The chemical problem at this site was how to cover a patch that was partly oily and partly charged. The target, a stretch of animal threonine--tRNA ligase, presented tryptophan, leucine, methionine and proline side chains alongside arginines, an aspartate and a histidine. A binder had to shield the first group from water without leaving the second short of polar partners.

The target sequence: MMRELLVLSSSGKWPFWLSPRQALVVPVTSANDEYATKVRDQLHGAGFMVSVDTDPGRTLNKKIRTGQLAQYNFILVVGDKESSSGTVNVRTRDNKVHGEHTVEHVIERFRAFASSKTLEAEQEY

The starting design, a 72-residue minibinder that met the site with two helices: QSSIREALELLEEMQDILTKLYLILYKEISEIKDPKERERRLEMIEKRYKKIMKAINDLEYELEKRLAEEED

All structures and binding outcomes here were computed, and none was tested by experiment. Each mutant was made from, and compared with, the best design so far, called the template.

N57S shortened an asparagine in the binder's second helix that hydrogen-bonded to target H44 and packed against target M49. The mutant was predicted to hold the target about as tightly as the template did, and was not kept. Serine made both of the same contacts, so a smaller polar group apparently sufficed.

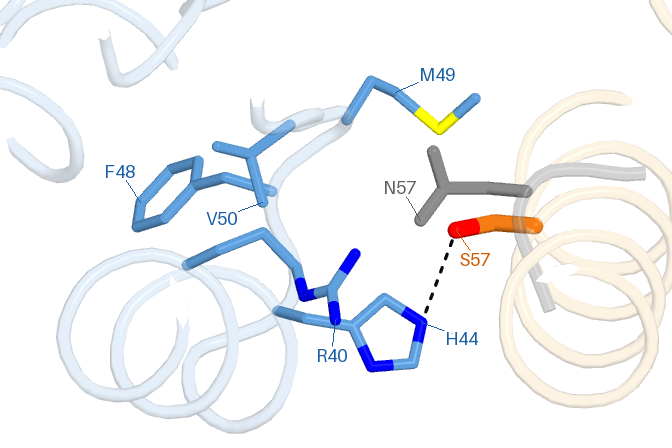
N57S near target R40, H44, F48, M49 and V50, with the old side chain gray, the new one orange and target residues blue. Only one of the repeated predictions is pictured each time, with dashes for its possible hydrogen bonds; the text goes by what most predictions agree on, which may be fewer bonds.

K50F replaced a second-helix lysine that had no lasting contact with the target. Carrying it, the binder was predicted to attach far more firmly, and this mutant became the template. The phenylalanine lay against target W17. Pairing two aromatic side chains takes nonpolar surface out of water, which probably explained the gain.

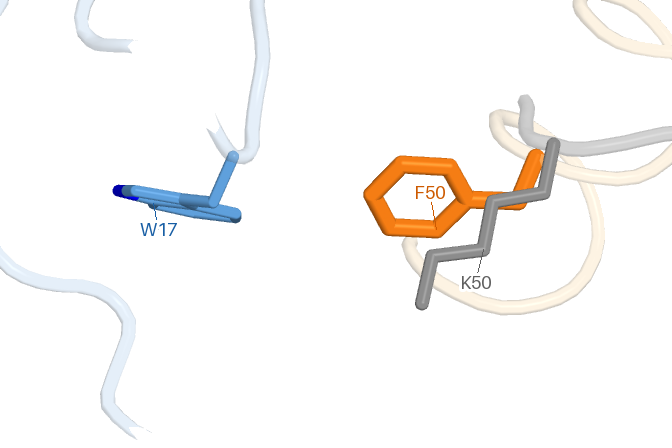
K50F beside target W17.

K54F, one helical turn along, changed a lysine that only grazed target M49. The computed affinity was compromised, and the mutation was set aside. The ring reached target H44, G47 and M49, and binder N57 gained a hydrogen bond to target R40. However, binder L23 lost target L18, binder Y61 lost target H44, and binder E64 lost its salt bridge to target R40. Those losses may have outweighed the new packing.

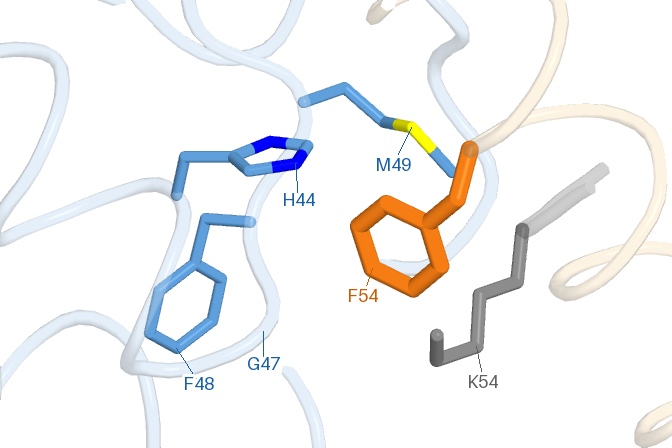
K54F among target H44, G47, F48 and M49.

N57Q added one methylene to the binder asparagine that touched target H44 and M49. It greatly weakened predicted binding and was dropped. No reliable bound arrangement emerged, so there were no new contacts to read. Since serine had been tolerated, the extra length was a plausible cause.

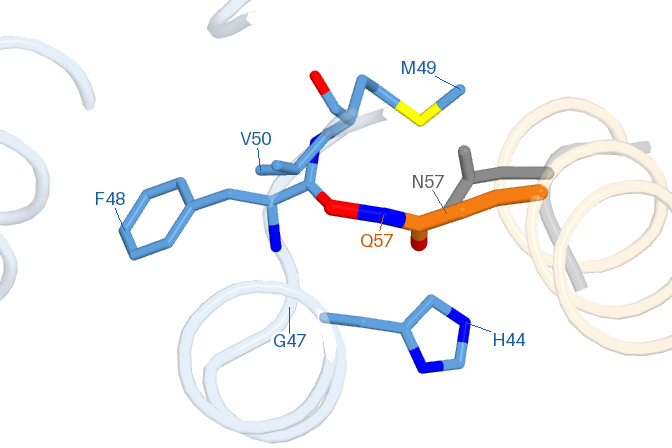
N57Q with target H44, G47, F48, M49 and V50.

L23E put a carboxylate in the first helix, where leucine had nestled against target L5, W14 and L18. Predicted affinity was far lower than the template's, and the leucine stayed. Here too, the complex could not be modelled with confidence. Burying a charge among nonpolar groups strips away its water and offers nothing in return, which was the likely penalty.

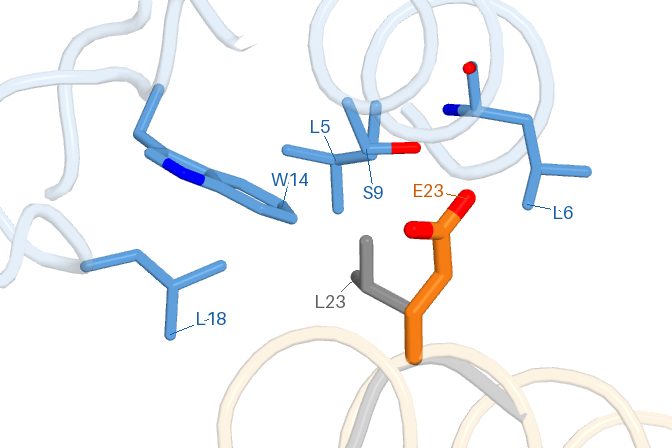
L23E, laid onto the earlier design's pose, with target L5, L6, S9, W14 and L18.

Q15R altered a first-helix glutamine that rested on target P20. The binder was predicted to hold on more loosely, so the template stood. Arginine kept that packing and hydrogen-bonded to the proline's backbone, while binder E12 gained a salt bridge to target R21. Meanwhile binder T19 lost target L18, and binder E64 lost a hydrogen bond to target S51. With changes in both directions, the contacts gave no clear explanation.

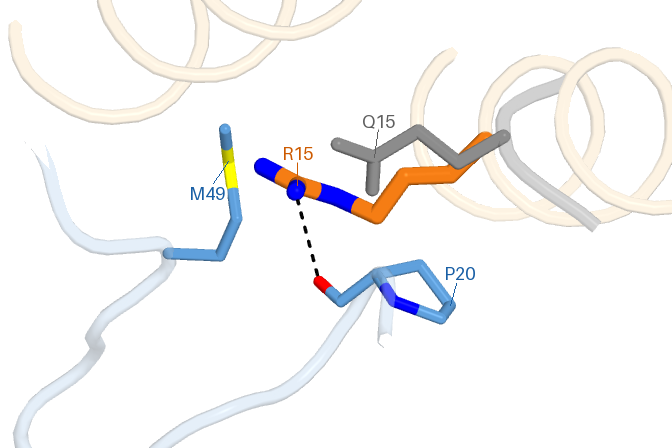
Q15R next to target P20 and M49.

T19P exchanged a first-helix threonine that packed on target W14 and L18. The mutant was expected to attach more firmly, and it became the template, now K50F/T19P. Proline touched target W14 and P20, and binder Q15 gained a hydrogen bond to the backbone of P20. Binder N57 traded its bond to target H44 for one to the backbone of target F48. Proline usually strains a helix because it lacks a backbone NH, but its compact nonpolar ring may have suited this spot, perhaps reseating the binder slightly.

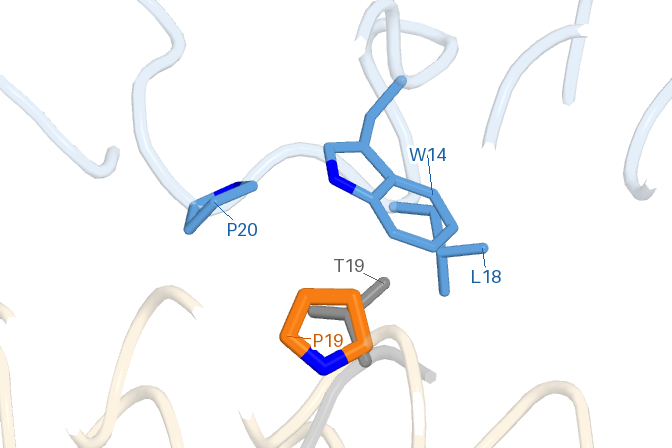
T19P with target W14, L18 and P20.

M53I put a branched side chain in place of the binder methionine that spanned target P20 and M49. Predicted affinity was conserved, and the mutation was not adopted. Isoleucine reached both residues, suggesting that nonpolar character mattered more here than exact shape.

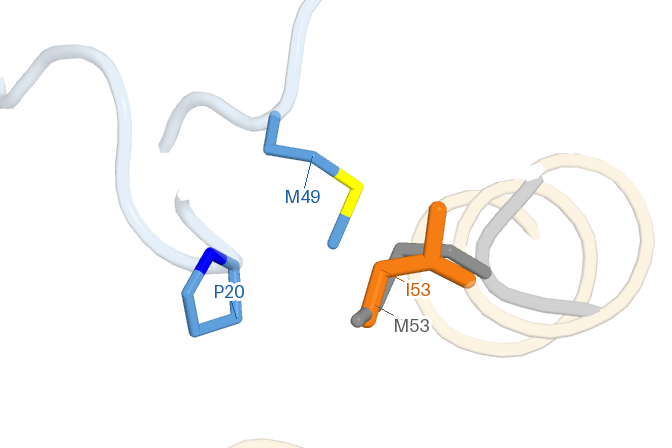
M53I beside target P20 and M49.

K54F was then made on the proline-containing template, where the lysine had no persistent target contact. It improved predicted binding and was carried forward, giving K50F/T19P/K54F. The ring again covered target H44, G47 and M49. Binder Y22 picked up target W17, and the backbone hydrogen bond made by binder N57 moved from target F48 to V50. Only T19P distinguished this background from the one in which K54F had lowered predicted affinity, so the proline may have seated the binder in a way that accommodated the ring. A mutation's effect could depend on a residue in the other helix.

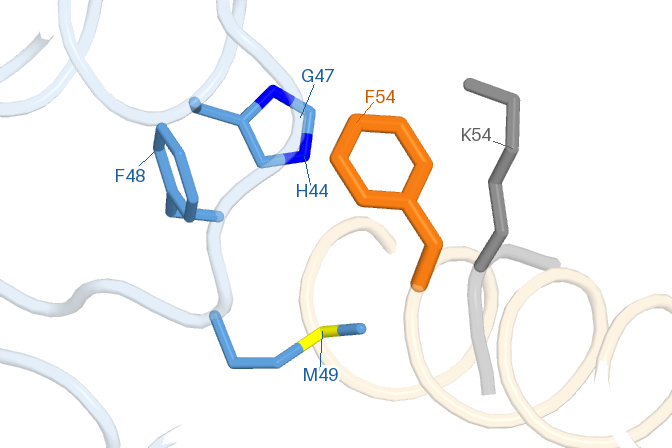
K54F with target H44, G47, F48 and M49.

N57Q was also revisited, with the asparagine now packed on target M49 and bonded to the backbone of target V50. Computed affinity was much lower, and asparagine was retained. Glutamine hydrogen-bonded to target R40, H44 and S51, but binder F50 came off target W17 and binder Q15 came off target P20. The longer side chain seemed to win its bonds at the expense of packing elsewhere, consistent with a length limit in both backgrounds.

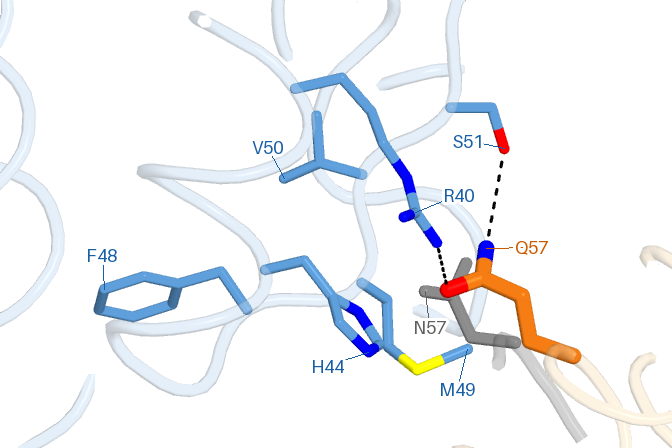
N57Q among target R40, H44, F48, M49, V50 and S51.

Y26R replaced a first-helix tyrosine lying against target M2. The modelled binder held on about as tightly as before, and the template was unchanged. Arginine also packed on M2, presumably through the hydrocarbon part of its side chain, leaving the charge free to stay in water.

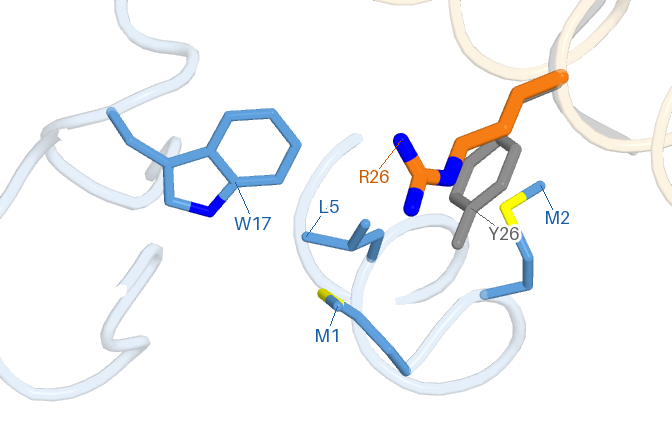
Y26R near target M1, M2, L5 and W17.

Q15I made the binder glutamine on target P20 nonpolar and branched. This mutant was predicted to attach much less firmly and was discarded. Isoleucine touched target P20 and R21, and binder E12 swapped a backbone hydrogen bond to R21 for a salt bridge. The contacts did not account for so large a fall, although neither a charged nor a nonpolar replacement had matched glutamine.

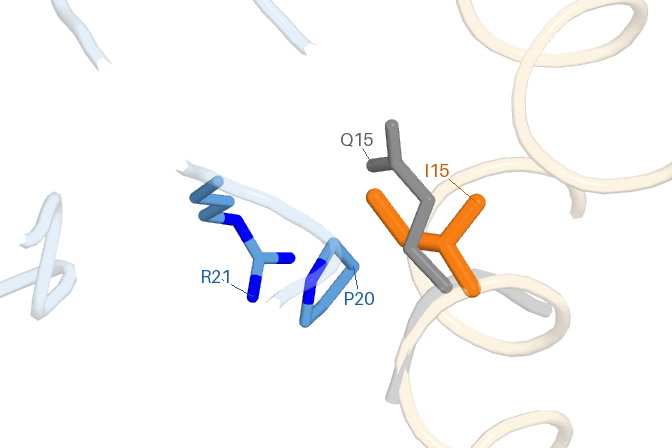
Q15I beside target P20 and R21.

E60R reversed the charge of a second-helix glutamate that just brushed target S51. The expected affinity was essentially conserved, and glutamate remained. Arginine hydrogen-bonded to the backbone of target V50 and binder D58 bonded to target H44, but binder Q15 lost target P20 and binder F54 lost H44. Gains and losses may simply have cancelled.

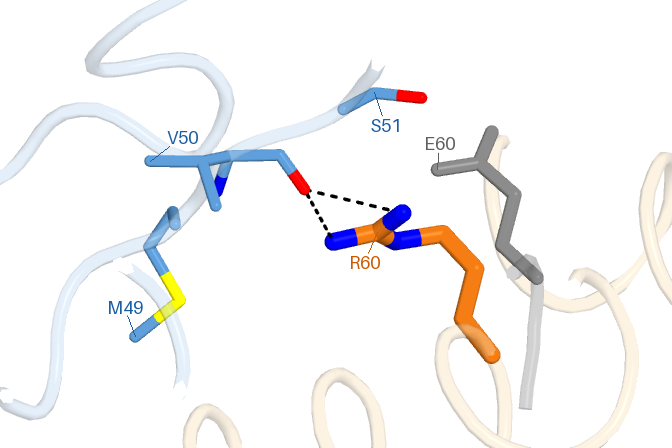
E60R with target M49, V50 and S51.

Y22H put a smaller, more polar ring where the binder's tyrosine touched target W17 and L18. It had little effect on predicted binding and was not taken forward. Histidine kept L18, while both it and binder F50 lacked contact with W17. That loss was a caution against explaining the earlier K50F gain by a single contact.

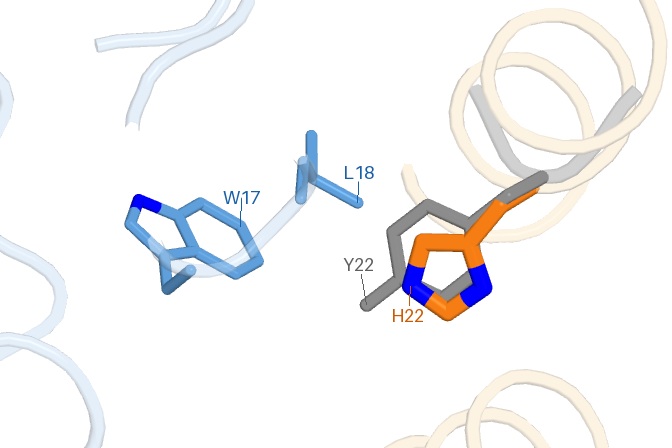
Y22H next to target W17 and L18.

D16K changed the first-helix aspartate that formed a salt bridge with target R21. Predicted affinity was lower, so the aspartate stayed. Lysine found no stable partner, although binder Q15 gained a hydrogen bond to R21. Replacing an attractive charge pair with two nearby positive charges was the probable cost.

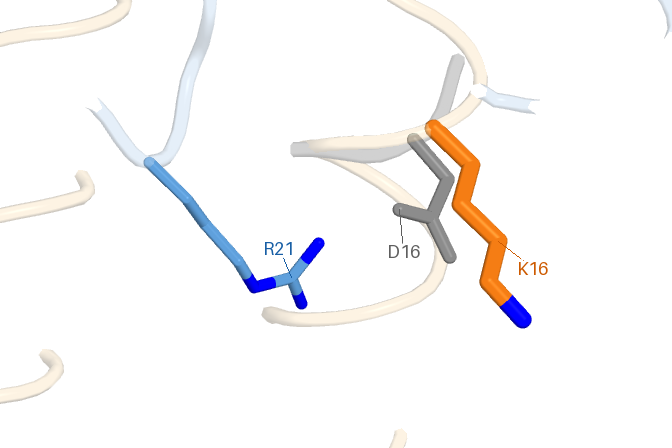
D16K and target R21.

Y49W enlarged a second-helix tyrosine that packed on target L18 and hydrogen-bonded to its backbone. The binder was predicted to hold the target about as tightly, and the mutation was left out. Tryptophan kept the packing without the bond, binder P19 gained target L18, and binder F50 shifted from target W17 to G47 and M49. The rearranged packing may have compensated for the missing hydroxyl.

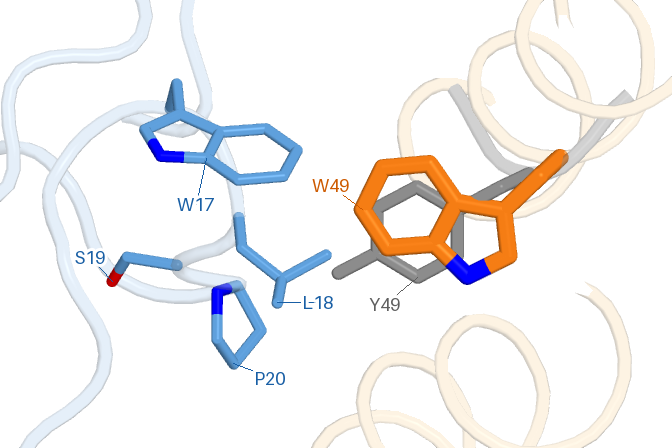
Y49W with target W17, L18, S19 and P20.

Y26F removed the hydroxyl from the binder tyrosine on target M2. The mutant was expected to attach with about equal firmness, and the template stood. Phenylalanine preserved the contact, suggesting, as arginine had, that this position needed only some hydrocarbon surface.

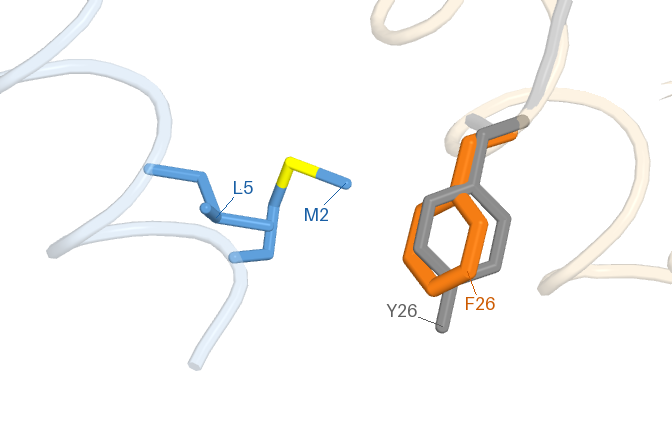
Y26F beside target M2 and L5.

The best design overall was T19P/K50F/K54F, with a confidently modelled interface and predicted binding far better than that of the starting design.

Its sequence: QSSIREALELLEEMQDILPKLYLILYKEISEIKDPKERERRLEMIEKRYFKIMFAINDLEYELEKRLAEEED

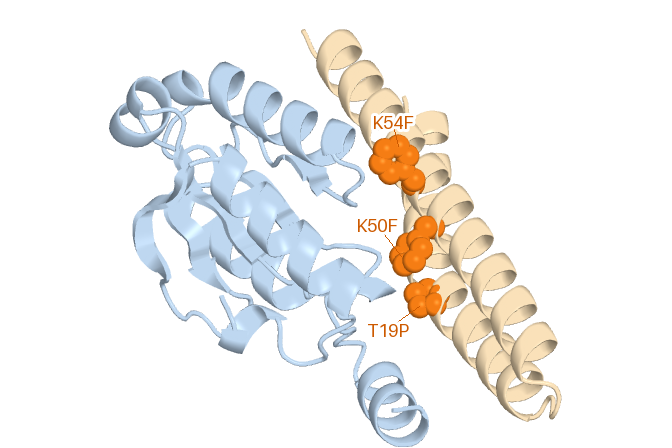
The whole final complex, with the target pale blue, the binder pale orange and the side chains that differ from the start as orange spheres.

Taken together, the predictions favored a binder that covered this target's nonpolar surface from both helices. In the first, that meant leucine at 23 against target L5 and W14, and proline at 19 against target W14 and P20. In the second, it meant phenylalanine at 50 by target W17, methionine or isoleucine at 53 over target P20 and M49, and phenylalanine at 54 over target H44, G47 and M49, the last favored only with the proline present.

Among the binder's polar positions, the predictions favored aspartate at 16 facing target R21, glutamine at 15 on target P20, and a short side chain at 57, where serine matched asparagine in the starting design. Binder positions 22, 26, 49 and 60 tolerated the replacements tried. The changes to avoid were a negative charge at 23, a positive charge at 16, arginine or isoleucine at 15, and the longer glutamine at 57, even where it offered more hydrogen bonds.